# Mutating a minibinder against a cysteine proteinase inhibitor

The target was a cysteine proteinase inhibitor from Poaceae.

Target sequence: MAEAAHGGGLRGRGVLLGGVQDAPAGRENDLETIELARFAVAEHNAKANALLEFEKLVKVRQQVVAGCMHYFTIEVKEGGAKKLYEAKVWEKAWENFKQLQEFKPAA

Starting binder: SLYIELEEPIRYDEDKDTAYGTVHLLQEIGGEPRTETHKVELNVKTLELKVKGVDVNLMSAQIRDAIRMLILEEFADQQ

Backbone model:
């Protein structure tokens, strides 16, 4: 191999990034982060015709993508009972872009 | 995962100590392949990175560091 550049059809120098990790402590209380979690509940409600009431952002994890992939554990009220849901929200702050990728009951 | 690829060769402006290049961010999100292309500039002495149309302070440190290292490696190979 004359040049040990990345394979896969395009010639160029490259690097792979990844990994999901806990967000820094206190992120669950960060107002901007909470607003992303509220967005996730609202998007789910609209898409699924649901009536979940956001109660609390319980846990935040994150993954480097182009932007940030936020992994939220959210406490909601559903039918008067408190329940936990998990959400994935893709955010690109430099484009003022956000999109709900996944929303499901926690275990 | 996110794959970051620098197009070769980069252009170097000796008068400004600045390398100019194009990077591609390749990833799969929600099962869909996605590519973003960005024009980038790196001052090879101060290590100041600029990304056209992007406030780099809104870009993660891991992505910024990867772009710097890719440019510096290519710059070194082109010397």
């Amino acid at each position: 191999m004359a040049e040990a550049a990345h394979g896969g059809g395009l010639r160029g120098r490259g690097v792979l990034l990844g990994g999901v990790q806990d967000a820094p402590a206190g992120r669950e209380n960060d107002l901007e982060t909470i607003e992303l979690a509220r967005f996730a509940v609202a998007e789910h409600n609209a898409k699924a015709n649901a009536l979940l009431e956001f109660e609390k952002l319980v846990k935040v994890r994150q993954q480097v993508v182009a932007g940030c992939m936020h992994y939220f554990t959210i406490e909601v009220k559903e039918g008067g009972a408190k329940k936990l849901y998990e959400a994935k929200v893709w955010e690109k702050a430099w484009e003022n872009f956000k999109q709900l990728q996944e929303f499901k009951p926690a275990a | 995962s996110l794959y970051i690829e620098l197009e070769e060769p980069i252009r170097y402006d000796e008068d400004k100590d600045t390398a100019y290049g194009t990077v591609h961010l390749l990833q799969e999100i929600g099962g869909e392949p996605r590519t973003e292309t960005h024009k980038v500039e790196l001052n090879v002495k101060t290590l100041e990175l600029k990304v056209k149309g992007v406030d780099v302070n809104l870009m993660s440190a891991q992505i910024r560091d990867a772009i710097r290292m890719l440019i510096l490696e290519e710059f070194a190979d082109q010397q």

All structures and binding effects described here, however plausible, were computed rather than measured.

## The binder's N-terminus and sheet

The first mutant, L2P/L26Y/R34H/V54I, was predicted to bind better and became the running best. In the binder's N-terminal loop, proline kept the backbone hydrogen bond to target L17 and exchanged contact with target V65 for L17 and Q63. Binder H34 and I54 still met target W90 and W94, respectively, while Y26 grazed target H6. No single mutation could be credited.

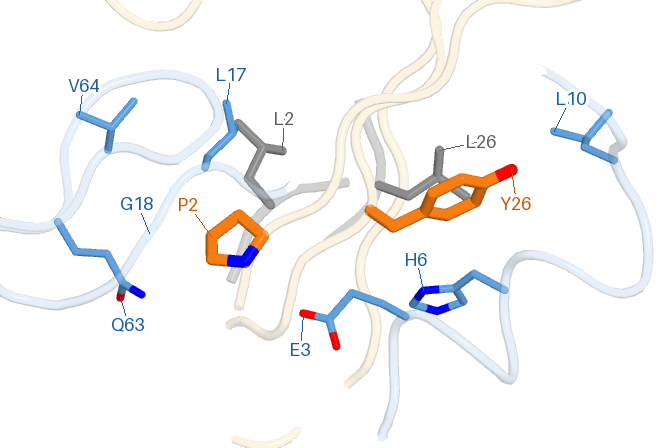
L2P and L26Y near target H6, L17 and Q63, with old side chains gray, new ones orange and target residues blue. Dashes in these pictures mark polar contacts in a single prediction; only those that persist from model to model count as bonds in the text.

P2G/Q27R/E36K/D77N gave a large predicted loss. Binder E36 and D77 had formed salt bridges with target K92 and R13. The mutant could not be placed reliably, but removing both acids and adding positive charge plausibly suited these basic partners poorly.

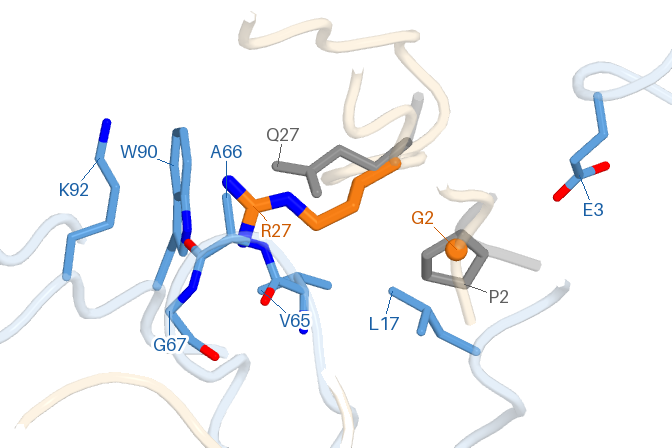
P2G and Q27R, laid onto the earlier design's pose, near target L17, V65 and A66.

The calculation strongly disfavored P2I/H34F/S60I/D77F. The original residues had touched target L17, Q63, W90, V64 and R13. No dependable binding mode emerged, so loss of the salt bridge from binder D77 was only one possible cause.

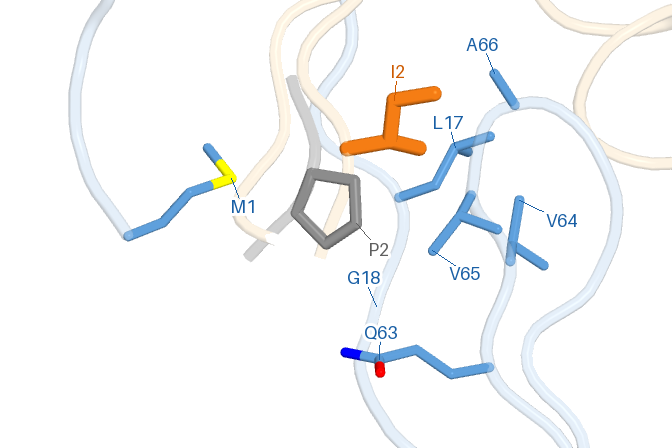
P2I beside target L17, Q63 and V65.

E36M/A66Y was expected to reduce affinity. Methionine on the binder's fourth strand lay against target A66, K92 and W94, and tyrosine on its helix met target V15 and L17 more fully than alanine had. The added nonpolar contact may not have repaid the lost salt bridge to K92.

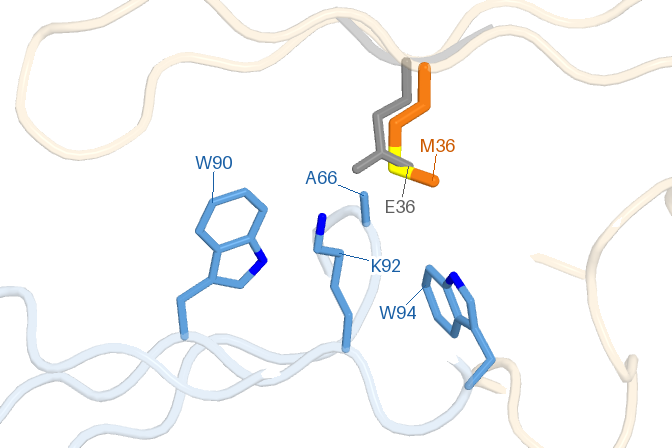
E36M among target A66, W90, K92 and W94.

E5D/I29L produced a predicted gain and was carried forward. On the first strand, aspartate left target G12 and brushed R13 and G14. On the third, leucine kept target W90 but lost target M69. Elsewhere, binder Q27 gained contact with target V65 and binder A66 with target V15, although binder L6 lost a backbone hydrogen bond. These mixed changes did not clearly explain the gain.

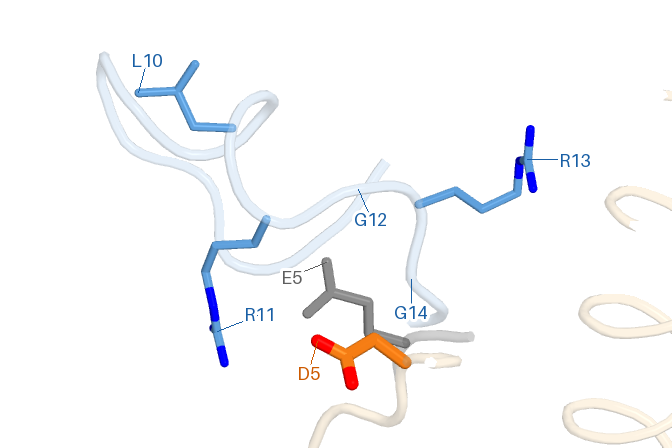
E5D beside target G12, R13 and G14.

Y3V alone was predicted to destabilize the complex greatly. The tyrosine, on the first strand, had spanned target E3, G14 and L16, and its replacement left the binder's placement uncertain. Valine generally suits strands, but it was probably too short to cover this stretch of the target.

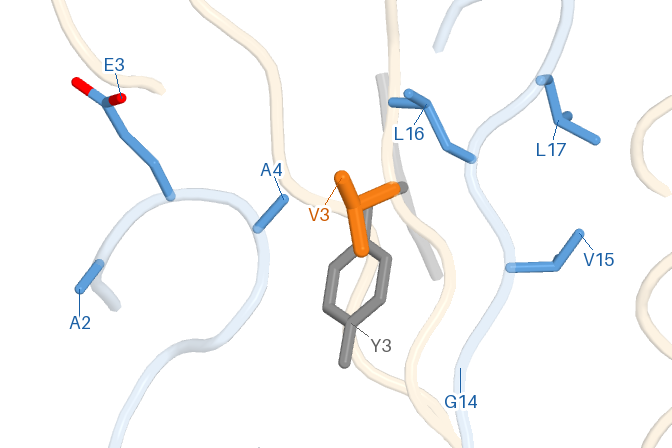
Y3V near target E3, G14 and L16.

## The binder's sheet, loop and helix

E36F/L58W was predicted to bind much worse. Binder E36 had paired with target K92, while L58, in a loop, had rested against target A93 and W94. Lost charge pairing or crowding by the two aromatic side chains could have been responsible, but there was no trustworthy structure to distinguish them.

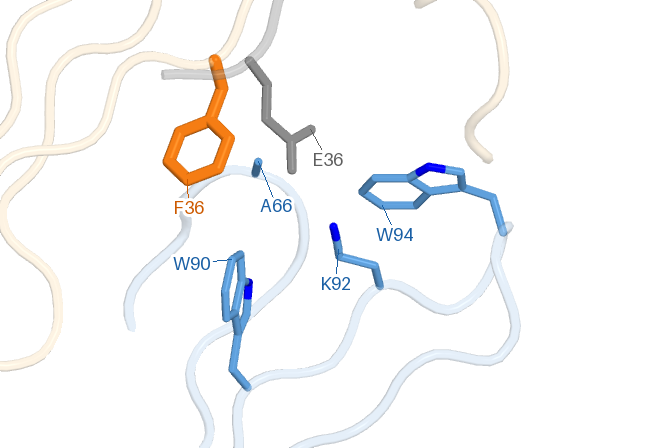
E36F near target A66, W90, K92 and W94.

T18I left predicted binding essentially unchanged and was not kept. Neither threonine nor isoleucine at this third-strand position made lasting contact with the target.

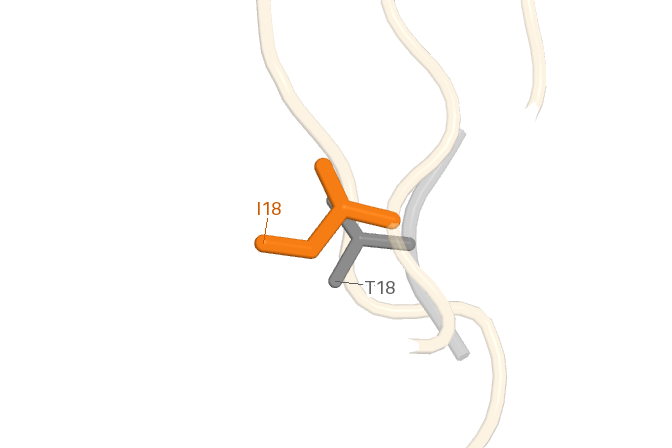
T18I, with no target residue close enough to be drawn.

A66V/E73A brought a large predicted loss. In the binder's helix, valine reached target L17 as well as V15, and A73 touched target R13, which the glutamate had only skimmed. The contacts did not explain the result, though valine's low helix propensity or the removal of an acid near R13 might have contributed.

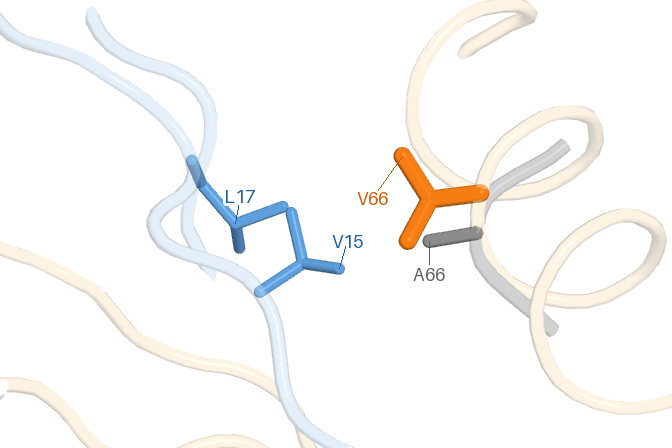
Binder A66V beside target V15 and L17.

H38F was strongly favored by the calculation and became the running best. Histidine at this fourth-strand position had made no steady contact, whereas phenylalanine lay against target W94, and binder E36 gained contact with target W90. Here the effect belonged to one mutation. The more hydrophobic ring probably helped binder I54, L58 and M59 shield the indole of W94 from water.

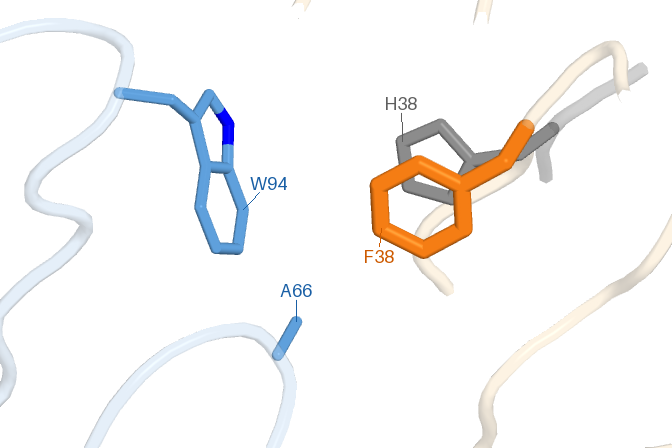
H38F near target A66 and W94.

I4F/D5R/H34F/I54Q was expected to reduce affinity sharply. Binder I4 had fitted against target V15 and L17, D5 had lain near R13, and H34 and I54 had met the target's W90 and W94. With no credible arrangement to inspect, the possible causes included excess bulk at position 4, repulsion from R13 and a polar amide beside W94.

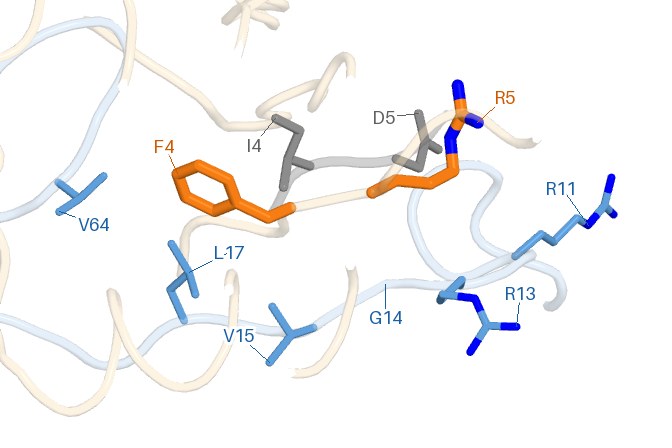
I4F and D5R near target R13, V15 and L17.

The calculation was about neutral toward I54M, so isoleucine stayed. Methionine preserved the loop's contact with target W94, although binder M59 lost its own and L70 lost target G14. Position 54 apparently accepted either hydrophobic side chain.

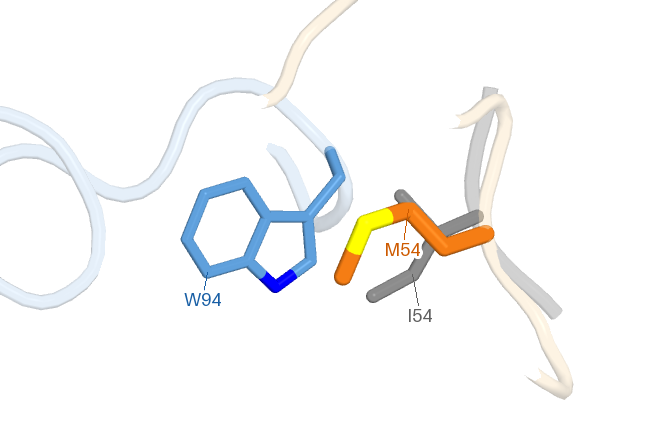
I54M beside target W94.

## The binder's first strand and the target's N-terminal segment

Y3F/L29P was predicted to bind far worse. Phenylalanine kept target H6, G14 and L16, lost R11, and added E3, A4 and V15. Proline still met target W90, but binder L25 and Q27 both lost target V65. Because proline lacks a backbone NH, it may have distorted the third strand, although removal of the tyrosine hydroxyl could also have mattered.

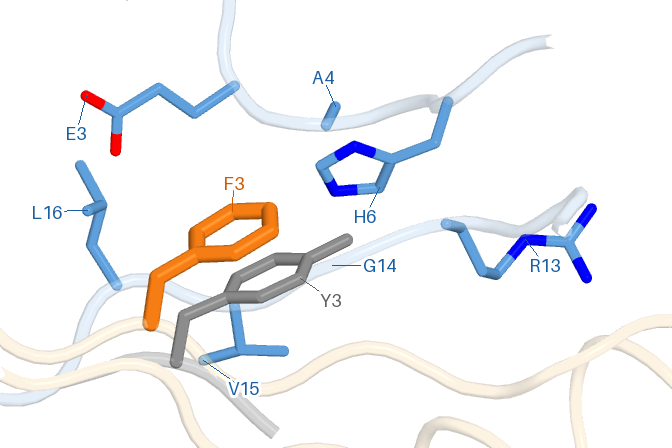
Y3F among target E3, A4, H6, G14, V15 and L16.

Y3L/P33E/L58A/M59F was heavily disfavored by the calculation. It removed the ring lying along target H6, R11, G14 and L16 and altered two loop residues that had touched target W94, while binder P33 had had no regular partner. The modelled placement was unreliable, and either patch could have suffered.

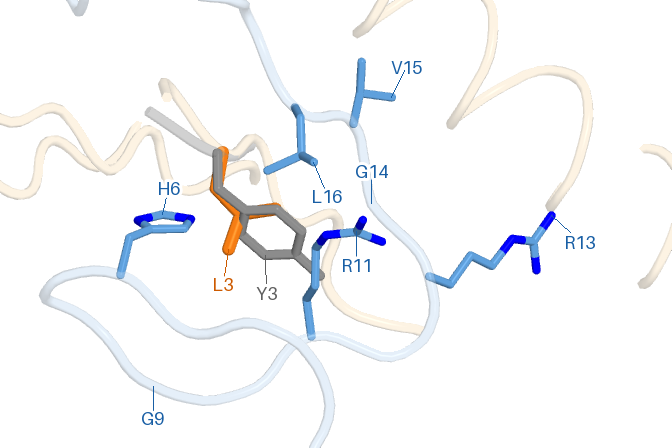
Y3L, laid onto the earlier design's pose, near target H6, R11, G14 and L16.

Y3R/D5E/L25F/L29A made little predicted difference and was not adopted. Of tyrosine's partners, arginine kept only target L16. Binder F25 and A29 retained their predecessors' partners, E5 met target G14, and L6 regained its backbone hydrogen bond to target R13. Gains may have offset losses, or arginine's long side chain may have partly substituted for the ring.

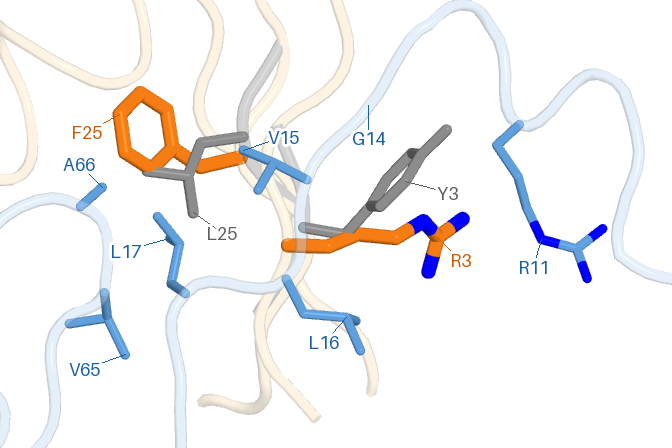
Y3R and L25F near target L16, L17, V65 and A66.

Y3L/A66L was predicted to destabilize the complex. Binder L3 held target G14 and L16 but no longer reached H6 or R11. In the helix, L66 still touched target V15, while L70 lost both G14 and V15. Shorter reach at position 3 and crowding at position 66 were both plausible causes.

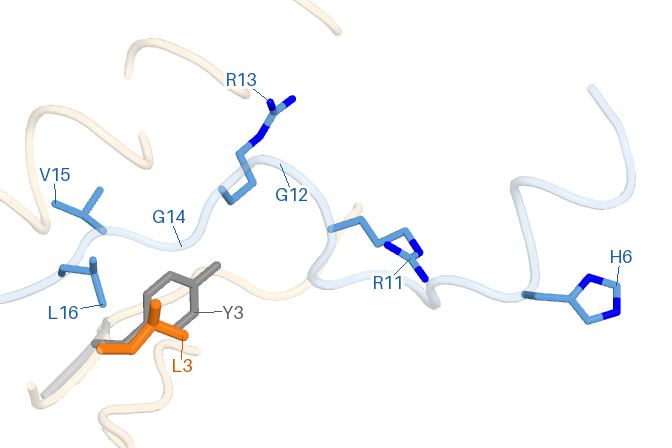
Y3L near target H6, R11, G14 and L16.

S1Q/P2E/D5Q/E73A resulted in a large predicted loss. Binder P2 had been hydrogen-bonded through its backbone to target L17 and had rested against L17 and Q63, whereas the other three residues had made only glancing contacts. A charge beside L17 may have been costly, but the modelled complex was too uncertain to show a cause.

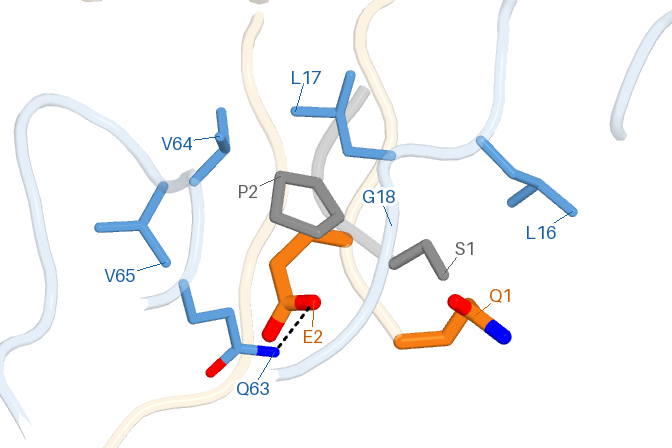
P2E and S1Q near target L16, L17, G18 and Q63.

## The interface as a whole

The best design carried L2P, E5D, L26Y, I29L, R34H, H38F and V54I. Its interface was modelled with confidence, and it was predicted to bind far better than the starting binder.

Final binder: SPYIDLEEPIRYDEDKDTAYGTVHLYQELGGEPHTETFKVELNVKTLELKVKGIDVNLMSAQIRDAIRMLILEEFADQQ

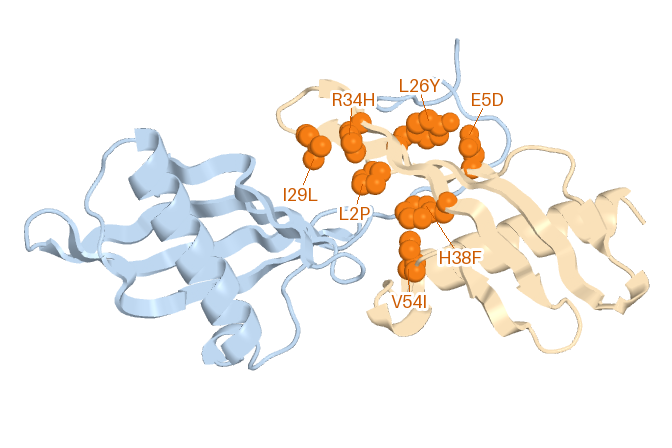
The final complex, with the target pale blue, the binder pale orange and side chains that differ from the start as orange spheres.

The predictions favored hydrophobic cover for target W94. Phenylalanine at binder position 38 gave the clearest evidence, alongside L58, M59 and either isoleucine or methionine at 54. Nearby, binder L29 and H34 met target W90, L25 and Q27 met target V65 and A66, and Q62 and I63 met target V64.

Along the target's N-terminal segment, the favored designs paired the backbones of binder P2 and I4 with target L17 and V15. Position 3 appeared to need reach: tyrosine served well, valine was strongly disfavored, and arginine was tolerated in one combination. The favored designs also kept acids opposite the target's basic residues, with binder E36 facing K92 and binder E8, E74 and D77 facing R13.

Beyond valine at position 3, the predictions argued against removing the charge of binder E36, E73 or D77, enlarging binder A66, or placing proline at 29. These cautions were less certain, because each change had been tried only together with other mutations.